# Tuning a nanobody against the UPF0213 protein C3430_21400

The surface this nanobody covers is a stretch of beta strand, with helices contributing on either side. It belongs to C3430_21400, a UPF0213 protein from Gammaproteobacteria, and mixes nonpolar side chains, exposed backbone and charged groups.

Target sequence: MTSWYLYLIRTADNMLYTGITTDVERRYKQHQSGKGAKALRGKGELTLAFSAPVGDRSLALRVEYRIKKLTKRQKEQLVAEGEGFAALVSSLQTPALKND

Starting nanobody: EVQLVESGGGLVKPGGSLRLSCAASGFSINTRVMAWFRQAPGKEREFVSAIKLDGNTHYADSVKGRFTISRDNAKNSLYLQMNSLRAEDTAVYYCAAEVASYNFYRASPEDVWGQGTLVTVSS

Here is the predicted structure of the unmutated complex.
């Protein structure tokens, strides 16, 4: 119950929504039923396109911020290959060292 | 509580066919990448096939064209149809529910695993 996940949901109009949760199946079903994020309401059929564990809530929020900044193409690469996700999560577990 | 139970293994002659089943409980199989791995005696567990969240399928080169992975969301079950079996396909076959939707070709101790079902291909 302490692990947070990063997930991507694909809408019927082929957009990718980024979120975090402790229970991907429950959150996905909330979105499907219209009880989730306002941005996903009325978007037709939703499919889960990506899911992966991250860690605690603070780390998950930082990962979510970074993933939300990705372009659609970069999010599609994440969905298809997942390459670089583990490295991104690992890089955010250690606060960035000052460059001085 | 998440569980996977494989069935359908057995003894078959080269060139024969078997269909493996994996019944899932405690989660919906369309919320995870589902995969088959196998382990031959004295070897490490190796990737066989996966079906991704979007339904796209992937196969190890050694089984491509001979094996078909599928899922039935209504029965919450994963299948592996194995045709044109060869002696080198002899192994314990494992069903897995992947914790992460990427790197599905690598076994992870954090994945959910079934107990395995033995497939023996012998003349």
């Amino acid at each position: 119950m302490t692990s947070w996940y990063l997930y991507l949901i694909r809408t019927a109009d082929n957009m990718l929504y980024t979120g975090i949760t402790t229970d991907v199946e429950r959150r996905y079903k909330q979105h499907q039923s219209g009880k989730g994020a306002k941005a996903l309401r009325g978007k037709g059929e939703l499919t889960l396109a990506f899911s992966a564990p991250v860690g605690d809530r603070s780390l998950a929020l930082r990962v979510e911020y970074r993933i939300k900044k990705l372009t659609k193409r970069q999010k599609e690469q994440l969905v298809a290959e997942g390459e670089g996700f583990a490295a991104l999560v690992s890089s955010l577990q250690t606060p960035a060292l000052k460059n001085d | 509580e998440v569980q996977l139970v494989e069935s359908g293994g057995g003894l078959v002659k080269p060139g024969g066919s078997l269909r493996l089943s994996c019944a899932a409980s405690g989660f919906s199989i369309n919320t995870r990448v589902m995969a088959w791995f196998r382990q031959a005696p004295g070897k490490e567990r190796e990737f066989v096939s996966a079906i991704k969240l979007d339904g796209n399928t992937h196969y190890a080169d050694s089984v491509k064209g001979r094996f078909t992975i599928s899922r039935d969301n209504a029965k919450n079950s994963l299948y592996l149809q194995m045709n044109s079996l060869r002696a080198e396909d002899t192994a314990v076959y494992y069903c897995a529910a992947e914790v992460a939707s990427y790197n599905f070709y690598r076994a992870s101790p954090e994945d959910v695993w079934g107990q395995g079902t033995l497939v023996t291909v012998s003349s």

All structures and changes in binding described here are predicted, not measured. Each design mutates the parent sequence, the best one so far. Residues are numbered sequentially along each chain, not by an antibody scheme, and CDR1 to CDR3 are the nanobody's binding loops.

## T57P and V99R

Problem: The binder's Thr57, in CDR2, has no stable contact, while Val99, in CDR3, rests against target Pro53. What do T57P and V99R do?

Solution: Computed binding goes up, and both mutations are kept. Arg99 still meets Pro53 and adds a hydrogen bond to target Tyr5. Its longer reach and polar tip are the likely help, though Pro57, without a lasting contact, could contribute through loop shape.

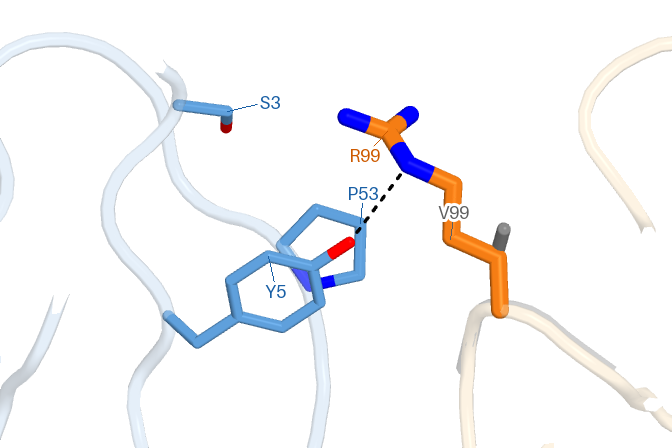
V99R beside target Ser3, Tyr5 and Pro53, with the old side chain gray, the new one orange and target residues blue. Only one of the repeated predictions is pictured each time, with dashes for its possible hydrogen bonds; the text follows the consensus of the predictions, so the two can differ.

## S28D and Y102R

Problem: Binder Ser28, in CDR1, hydrogen-bonds to target Glu25, and binder Tyr102 lies against target Phe50, Ala52, Gly82 and Phe85. How do S28D and Y102R fare?

Solution: Computed binding drops sharply, and no reliable pose emerges. Aspartate may repel Glu25, and arginine may suit the nonpolar patch poorly. Either could be responsible.

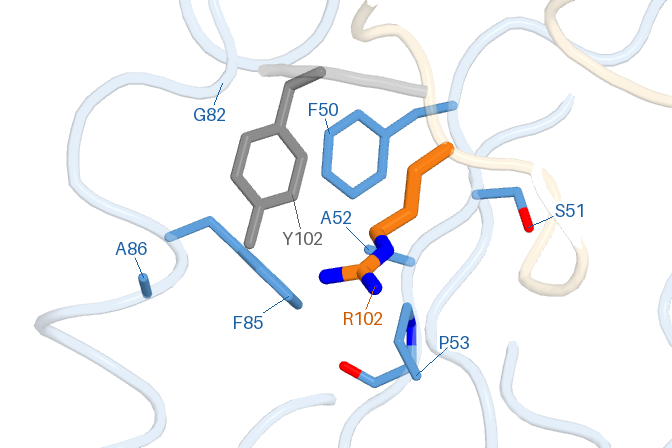
Y102R, overlaid on the parent's pose, with target Phe50, Ser51, Ala52, Pro53, Gly82, Phe85 and Ala86.

## T31F

Problem: Thr31, in the binder's CDR1, touches target Glu25 and Tyr28. What happens when T31F puts a ring there?

Solution: Computed binding rises, and Phe31 joins the parent sequence. It keeps those contacts and reaches target Leu48. The added nonpolar packing seems to outweigh the loss of binder Ser28's side-chain bond to Glu25.

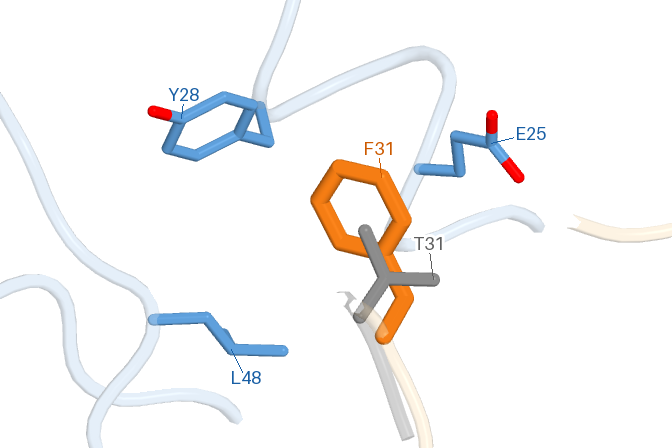
T31F with target Glu25, Tyr28 and Leu48.

## L53M and Y105G

Problem: Binder Leu53, in CDR2, covers target Leu48, Ala49 and Phe50, while Tyr105, in CDR3, has no consistent partner. What follows from L53M and Y105G?

Solution: Computed binding goes far down. Met53 touches Leu48 and Phe50 but misses Ala49. Binder Lys52 gains a hydrogen bond to target Val79's backbone, while binder Ser28 loses its backbone bond to target Glu25. Glycine may loosen CDR3, but this design cannot separate the mutations.

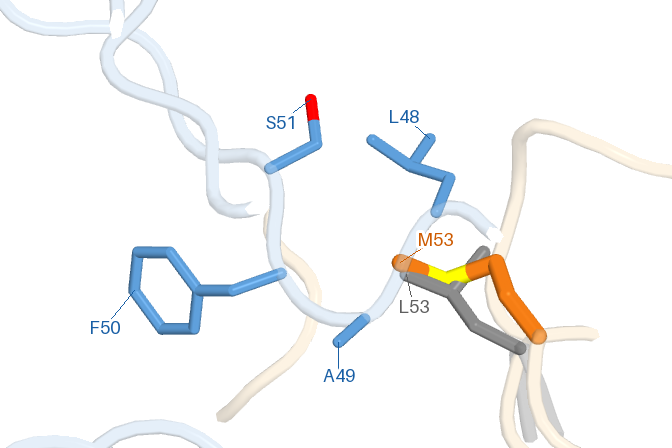
L53M with target Leu48, Ala49, Phe50 and Ser51.

## S101N

Problem: Ser101, in the binder's CDR3, hydrogen-bonds to the backbone of target Ser51 through both its backbone and its side chain. How does S101N compare?

Solution: The result is a large fall in computed binding. Asn101 keeps those bonds and touches target Phe50. Elsewhere, contacts with target Val79 and Ala86 appear, and binder Ser28's backbone bond disappears. These shifts do not readily explain the fall, though the larger side chain may fit awkwardly against the strand.

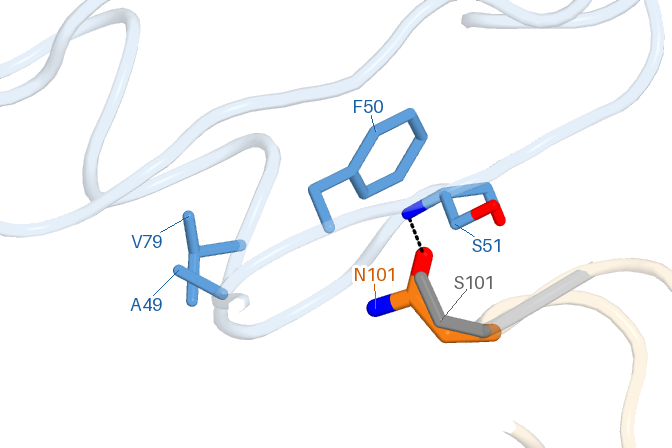
S101N with target Ala49, Phe50, Ser51 and Val79.

## R99F and Y102H

Problem: Binder Arg99 engages target Tyr5 and Pro53, and binder Tyr102 covers the patch around target Phe50 and Phe85. What do R99F and Y102H bring?

Solution: Computed binding falls steeply, with no dependable placement of the nanobody. Phenylalanine cannot make arginine's hydrogen bond, and histidine offers a smaller, more polar ring than tyrosine, so both may cost something.

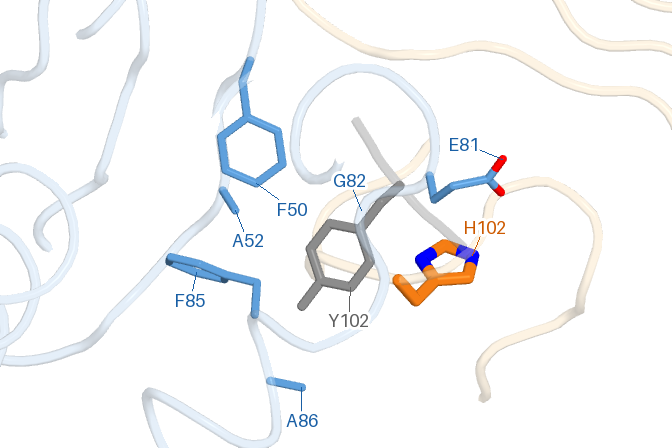
Y102H with target Phe50, Ala52, Glu81, Gly82, Phe85 and Ala86.

## F31T and L53M

Problem: Binder Phe31 touches target Glu25, Tyr28 and Leu48, and binder Leu53 spans target Leu48 to Phe50. What if F31T restores threonine alongside L53M?

Solution: Computed binding goes up, making this the parent sequence. Both positions keep their partners. Binder Ser28's side chain now bonds to target Glu25 and Lys29, and binder Lys52 to target Val79's backbone. Only Met53 distinguishes this design from the parent before T31F, so methionine helps in this setting, perhaps because its flexibility lets the loops settle. The earlier drop with L53M therefore probably involves Gly105 or the pairing with Phe31.

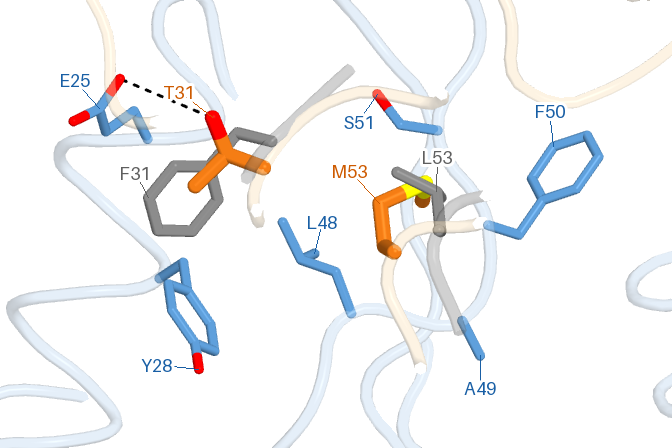
L53M and F31T with target Glu25, Tyr28 and Leu48 through Ser51.

## R99S and S101G

Problem: Binder Arg99 meets target Tyr5 and Pro53, while binder Ser101 meets target Phe50 and Ser51. What does trimming them with R99S and S101G do?

Solution: It sends computed binding far down. Ser99 only grazes its partners, and Gly101 retains just the backbone bond to Ser51. Binder Met53 also trades target Ala49 for Ser51. Lost side-chain hydrogen bonds and a floppier loop are plausible causes.

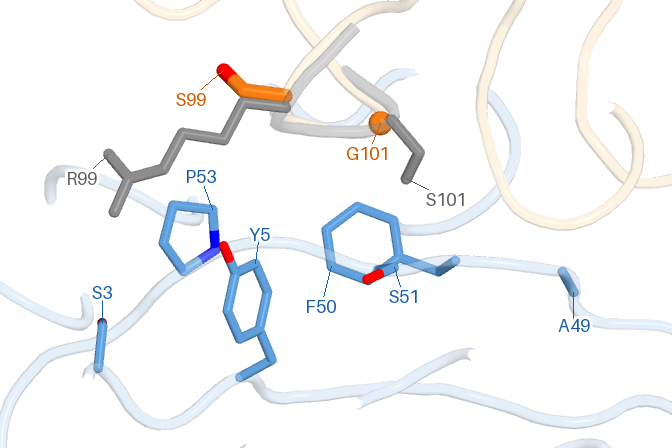
S101G and R99S with target Ser3, Tyr5, Ala49, Phe50, Ser51 and Pro53.

## E110A

Problem: Glu110, in the binder's CDR3, makes no lasting contact with the target. Does removing its charge with E110A matter?

Solution: Computed binding stays about level, and the parent sequence stands. Ala110 also finds no partner, which probably explains the indifference, although binder Met53 slips off target Ala49.

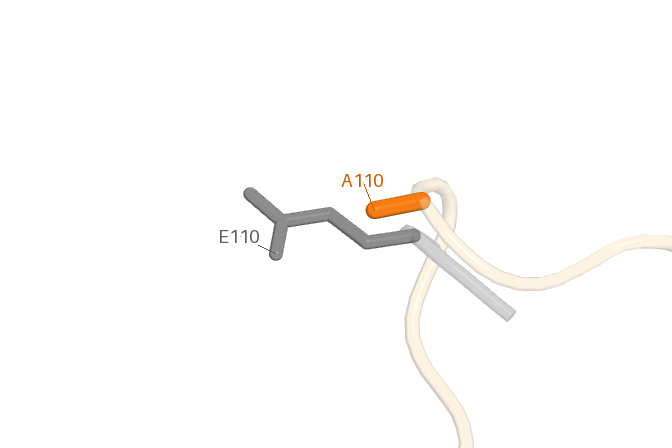
E110A, with no target residue near enough to draw.

## S28Q and T31E

Problem: Binder Ser28 bonds to target Glu25 and Lys29, and binder Thr31 sits against target Glu25, Tyr28 and Leu48. How do S28Q and T31E do here?

Solution: Computed binding plunges, and the pose becomes uncertain. Glu31 would bring a negative charge near Glu25, while glutamine may be too long to reproduce serine's bonds.

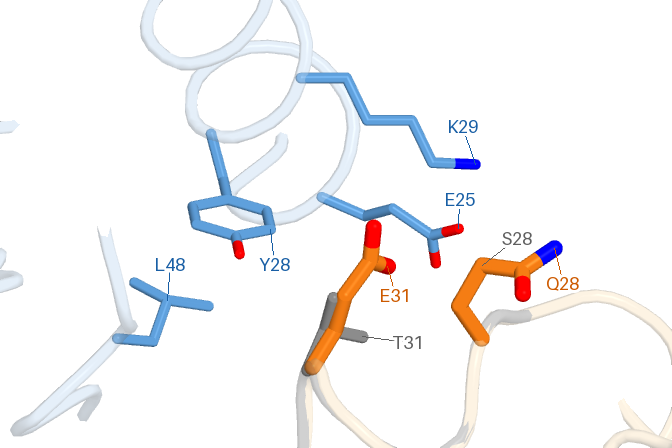
T31E and S28Q, overlaid on the parent's pose, with target Glu25, Tyr28, Lys29 and Leu48.

## T31N

Problem: What happens if T31N alone replaces the binder threonine lying against target Glu25, Tyr28 and Leu48?

Solution: Computed binding goes down a long way, leaving no trustworthy pose. Threonine and phenylalanine both offer nonpolar surface to Tyr28 and Leu48, and asparagine's amide is probably a poor substitute.

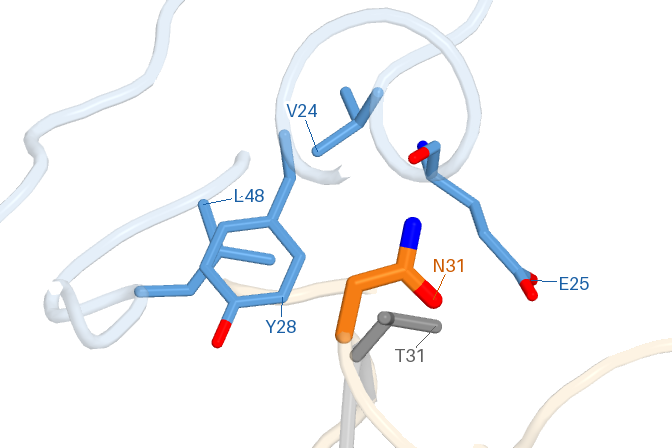
T31N, overlaid on the parent's pose, with target Val24, Glu25, Tyr28 and Leu48.

## T31Y and M53L

Problem: Binder Thr31 contacts target Glu25, Tyr28 and Leu48, and binder Met53 covers target Leu48 to Phe50. Where do T31Y and M53L lead?

Solution: Computed binding goes down. Tyr31 keeps threonine's partners, but Leu53 misses target Ala49. The side-chain bonds from binder Ser28 vanish, as does the bond from binder Lys52 to target Val79. This resembles the earlier Phe31 and Leu53 parent, suggesting that such a pairing packs at the expense of nearby hydrogen bonds.

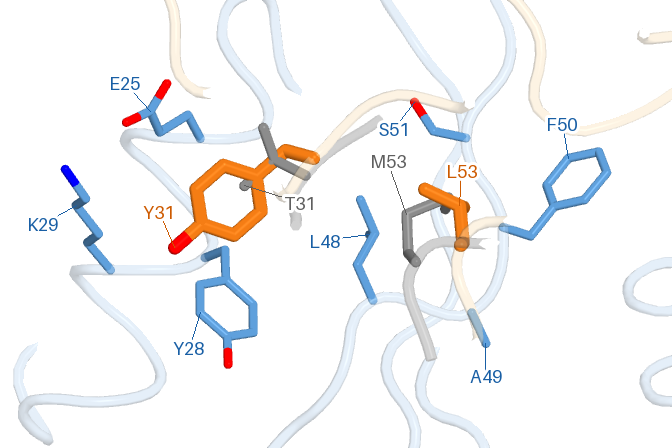
T31Y and M53L with target Glu25, Tyr28, Lys29 and Leu48 through Ser51.

## S101L

Problem: Binder Ser101 touches target Phe50 while bonding to target Ser51. What does the nonpolar side chain of S101L do?

Solution: A steep drop in computed binding follows, without a credible pose. Leucine lacks the hydroxyl and, like asparagine, may be too bulky where the backbones pair.

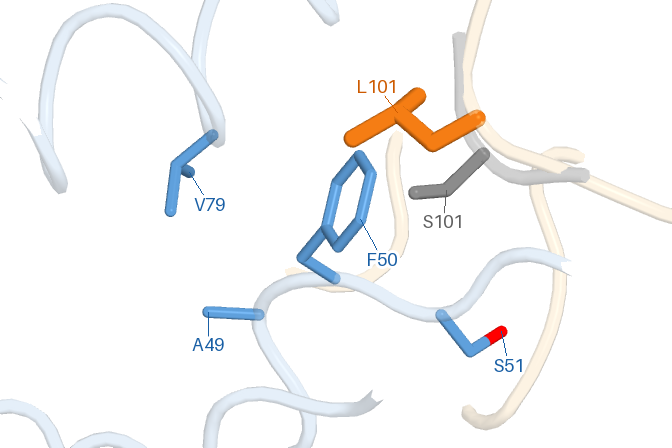
S101L with target Ala49, Phe50, Ser51 and Val79.

## F27G and S28F

Problem: Binder Phe27 only brushes target Glu25, whereas its neighbor Ser28 bonds to target Glu25 and Lys29. What comes of F27G and S28F?

Solution: Computed binding declines. Gly27 remains marginal, and Phe28 keeps the backbone bond but replaces the side-chain hydrogen bonds with packing. A ring may suit these charged partners less well, and losing Phe27 may unsettle CDR1.

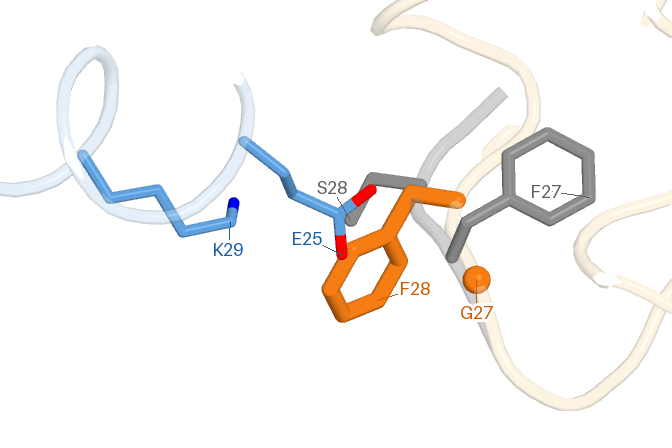
S28F and F27G with target Glu25 and Lys29.

## F27L and S101A

Problem: Binder Phe27 skims target Glu25, and binder Ser101 engages target Phe50 and Ser51. How do F27L and S101A fare?

Solution: They bring computed binding down. Leu27 still skims Glu25, and binder Met53 loses target Ala49. Ala101 preserves the packing and backbone pairing but lacks the hydroxyl's bond. Small size alone seems insufficient there, although Leu27 may share the blame.

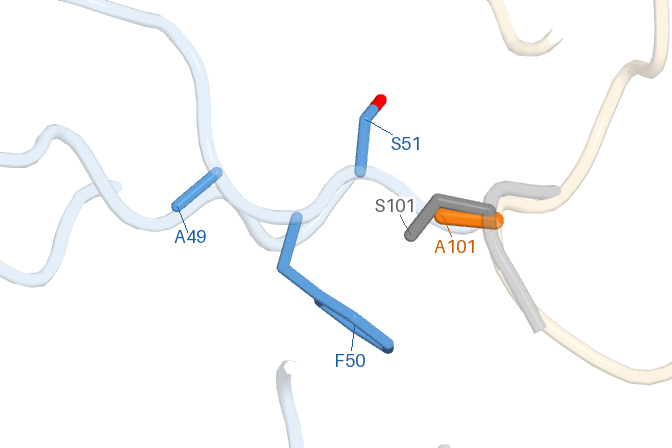
S101A with target Ala49, Phe50 and Ser51.

## T31R and M53W

Problem: Binder Thr31 and Met53 both touch target Leu48, with Thr31 also on the helix and Met53 along the strand. What do the larger side chains of T31R and M53W do?

Solution: Computed binding falls heavily, and the model finds no convincing pose. Together they may crowd Leu48, or arginine's charge may be unwelcome on that nonpolar surface.

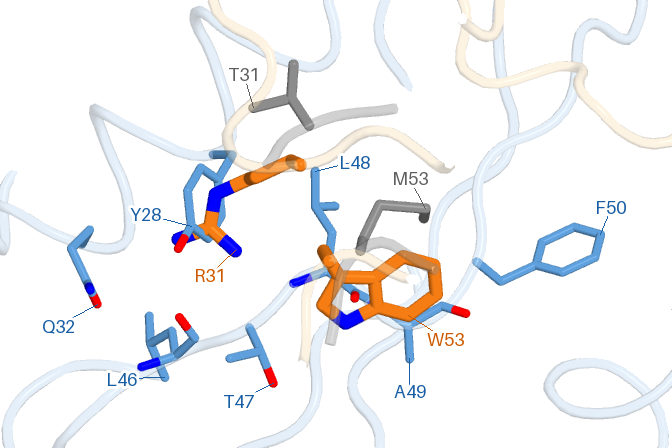
M53W and T31R, overlaid on the parent's pose, with target Tyr28, Gln32 and Leu46 through Phe50.

## Y105R

Problem: Binder Tyr105 has no persistent contact with the target. What changes with Y105R?

Solution: Computed binding goes up, and Arg105 enters the parent sequence. It forms a salt bridge with target Glu81. The long, positive side chain probably helps by reaching a negative charge that tyrosine leaves unused.

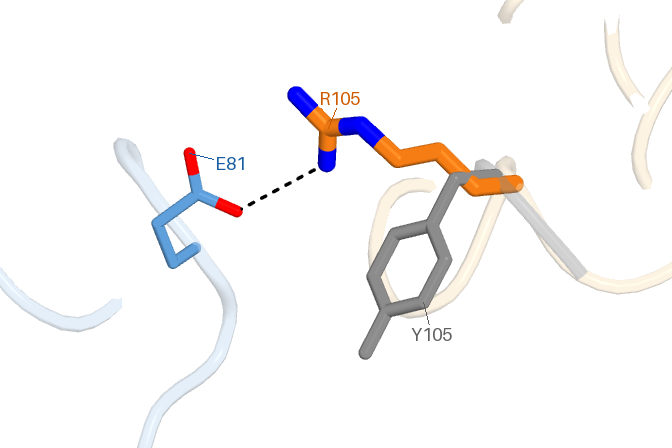
Y105R with target Glu81.

## T31A and D54F

Problem: Binder Thr31 now hydrogen-bonds to target Glu25 besides packing against it, Tyr28 and Leu48. Binder Asp54, in CDR2, hardly reaches target Thr47 and Leu48. What do T31A and D54F do?

Solution: Computed binding goes down sharply, with no secure pose. Alanine gives up threonine's hydroxyl and some packing surface, while phenylalanine may disturb CDR2. Their effects cannot be told apart.

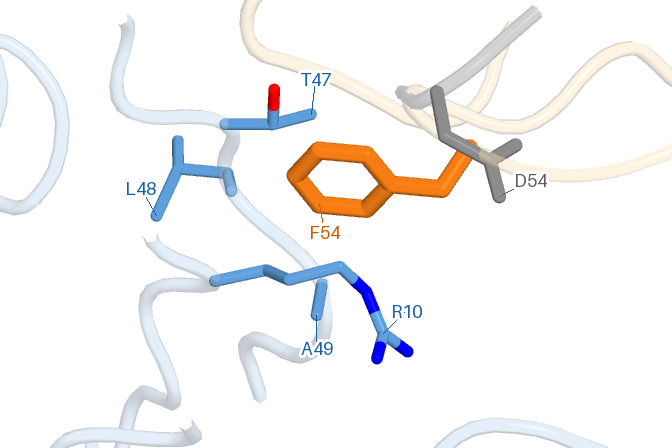
D54F, overlaid on the parent's pose, with target Arg10, Thr47, Leu48 and Ala49.

## T57P, V99R, L53M and Y105R together

The best design is the one produced by Y105R, which also carries T57P, V99R and L53M. Its computed binding is far above that of the starting nanobody, and its interface is predicted with confidence.

Final sequence: EVQLVESGGGLVKPGGSLRLSCAASGFSINTRVMAWFRQAPGKEREFVSAIKMDGNPHYADSVKGRFTISRDNAKNSLYLQMNSLRAEDTAVYYCAAERASYNFRRASPEDVWGQGTLVTVSS

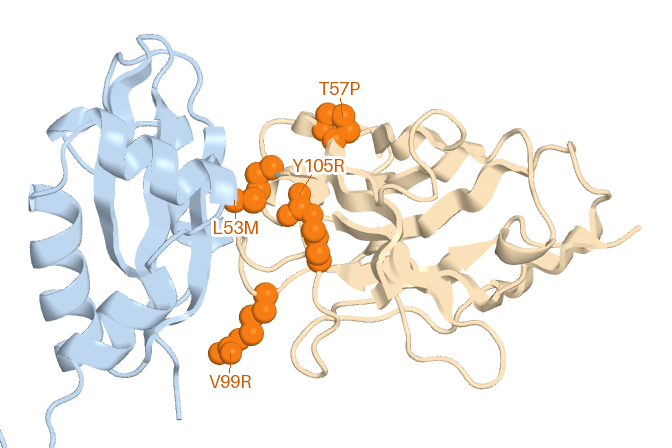
The final complex, with the target pale blue, the binder pale orange and side chains that differ from the start as orange spheres.

## What this target wants from a binder

The predictions favor a CDR3 that pairs with the target's strand at Ser51. Serine does best at binder position 101, apparently because it is small and adds its own hydrogen bond. Beside it, Ala100 rests on target Ala52, and Tyr102 lays a large ring over target Phe50 and Phe85, though its replacements appear only alongside other mutations. Arginines at binder positions 99 and 105 extend the interface to target Tyr5 and Glu81.

In CDR2, the models favor flexible, nonpolar Met53 against target Leu48 and Phe50, with binder Lys52 bonding to the backbone of target Val79 and Ala80. In CDR1, they favor Ser28 for hydrogen bonds to target Glu25 and Lys29, and binder Thr31 for combining a hydroxyl with nonpolar packing. Phe31 helps alongside Leu53, but Thr31 with Met53 does better.

The predictions argue against asparagine or leucine at binder position 101 and asparagine at 31. More tentatively, since the evidence comes from paired mutations, they disfavor acidic residues near target Glu25, charge on the patch beneath binder Tyr102, bulk at both 31 and 53, and new glycines in the loops.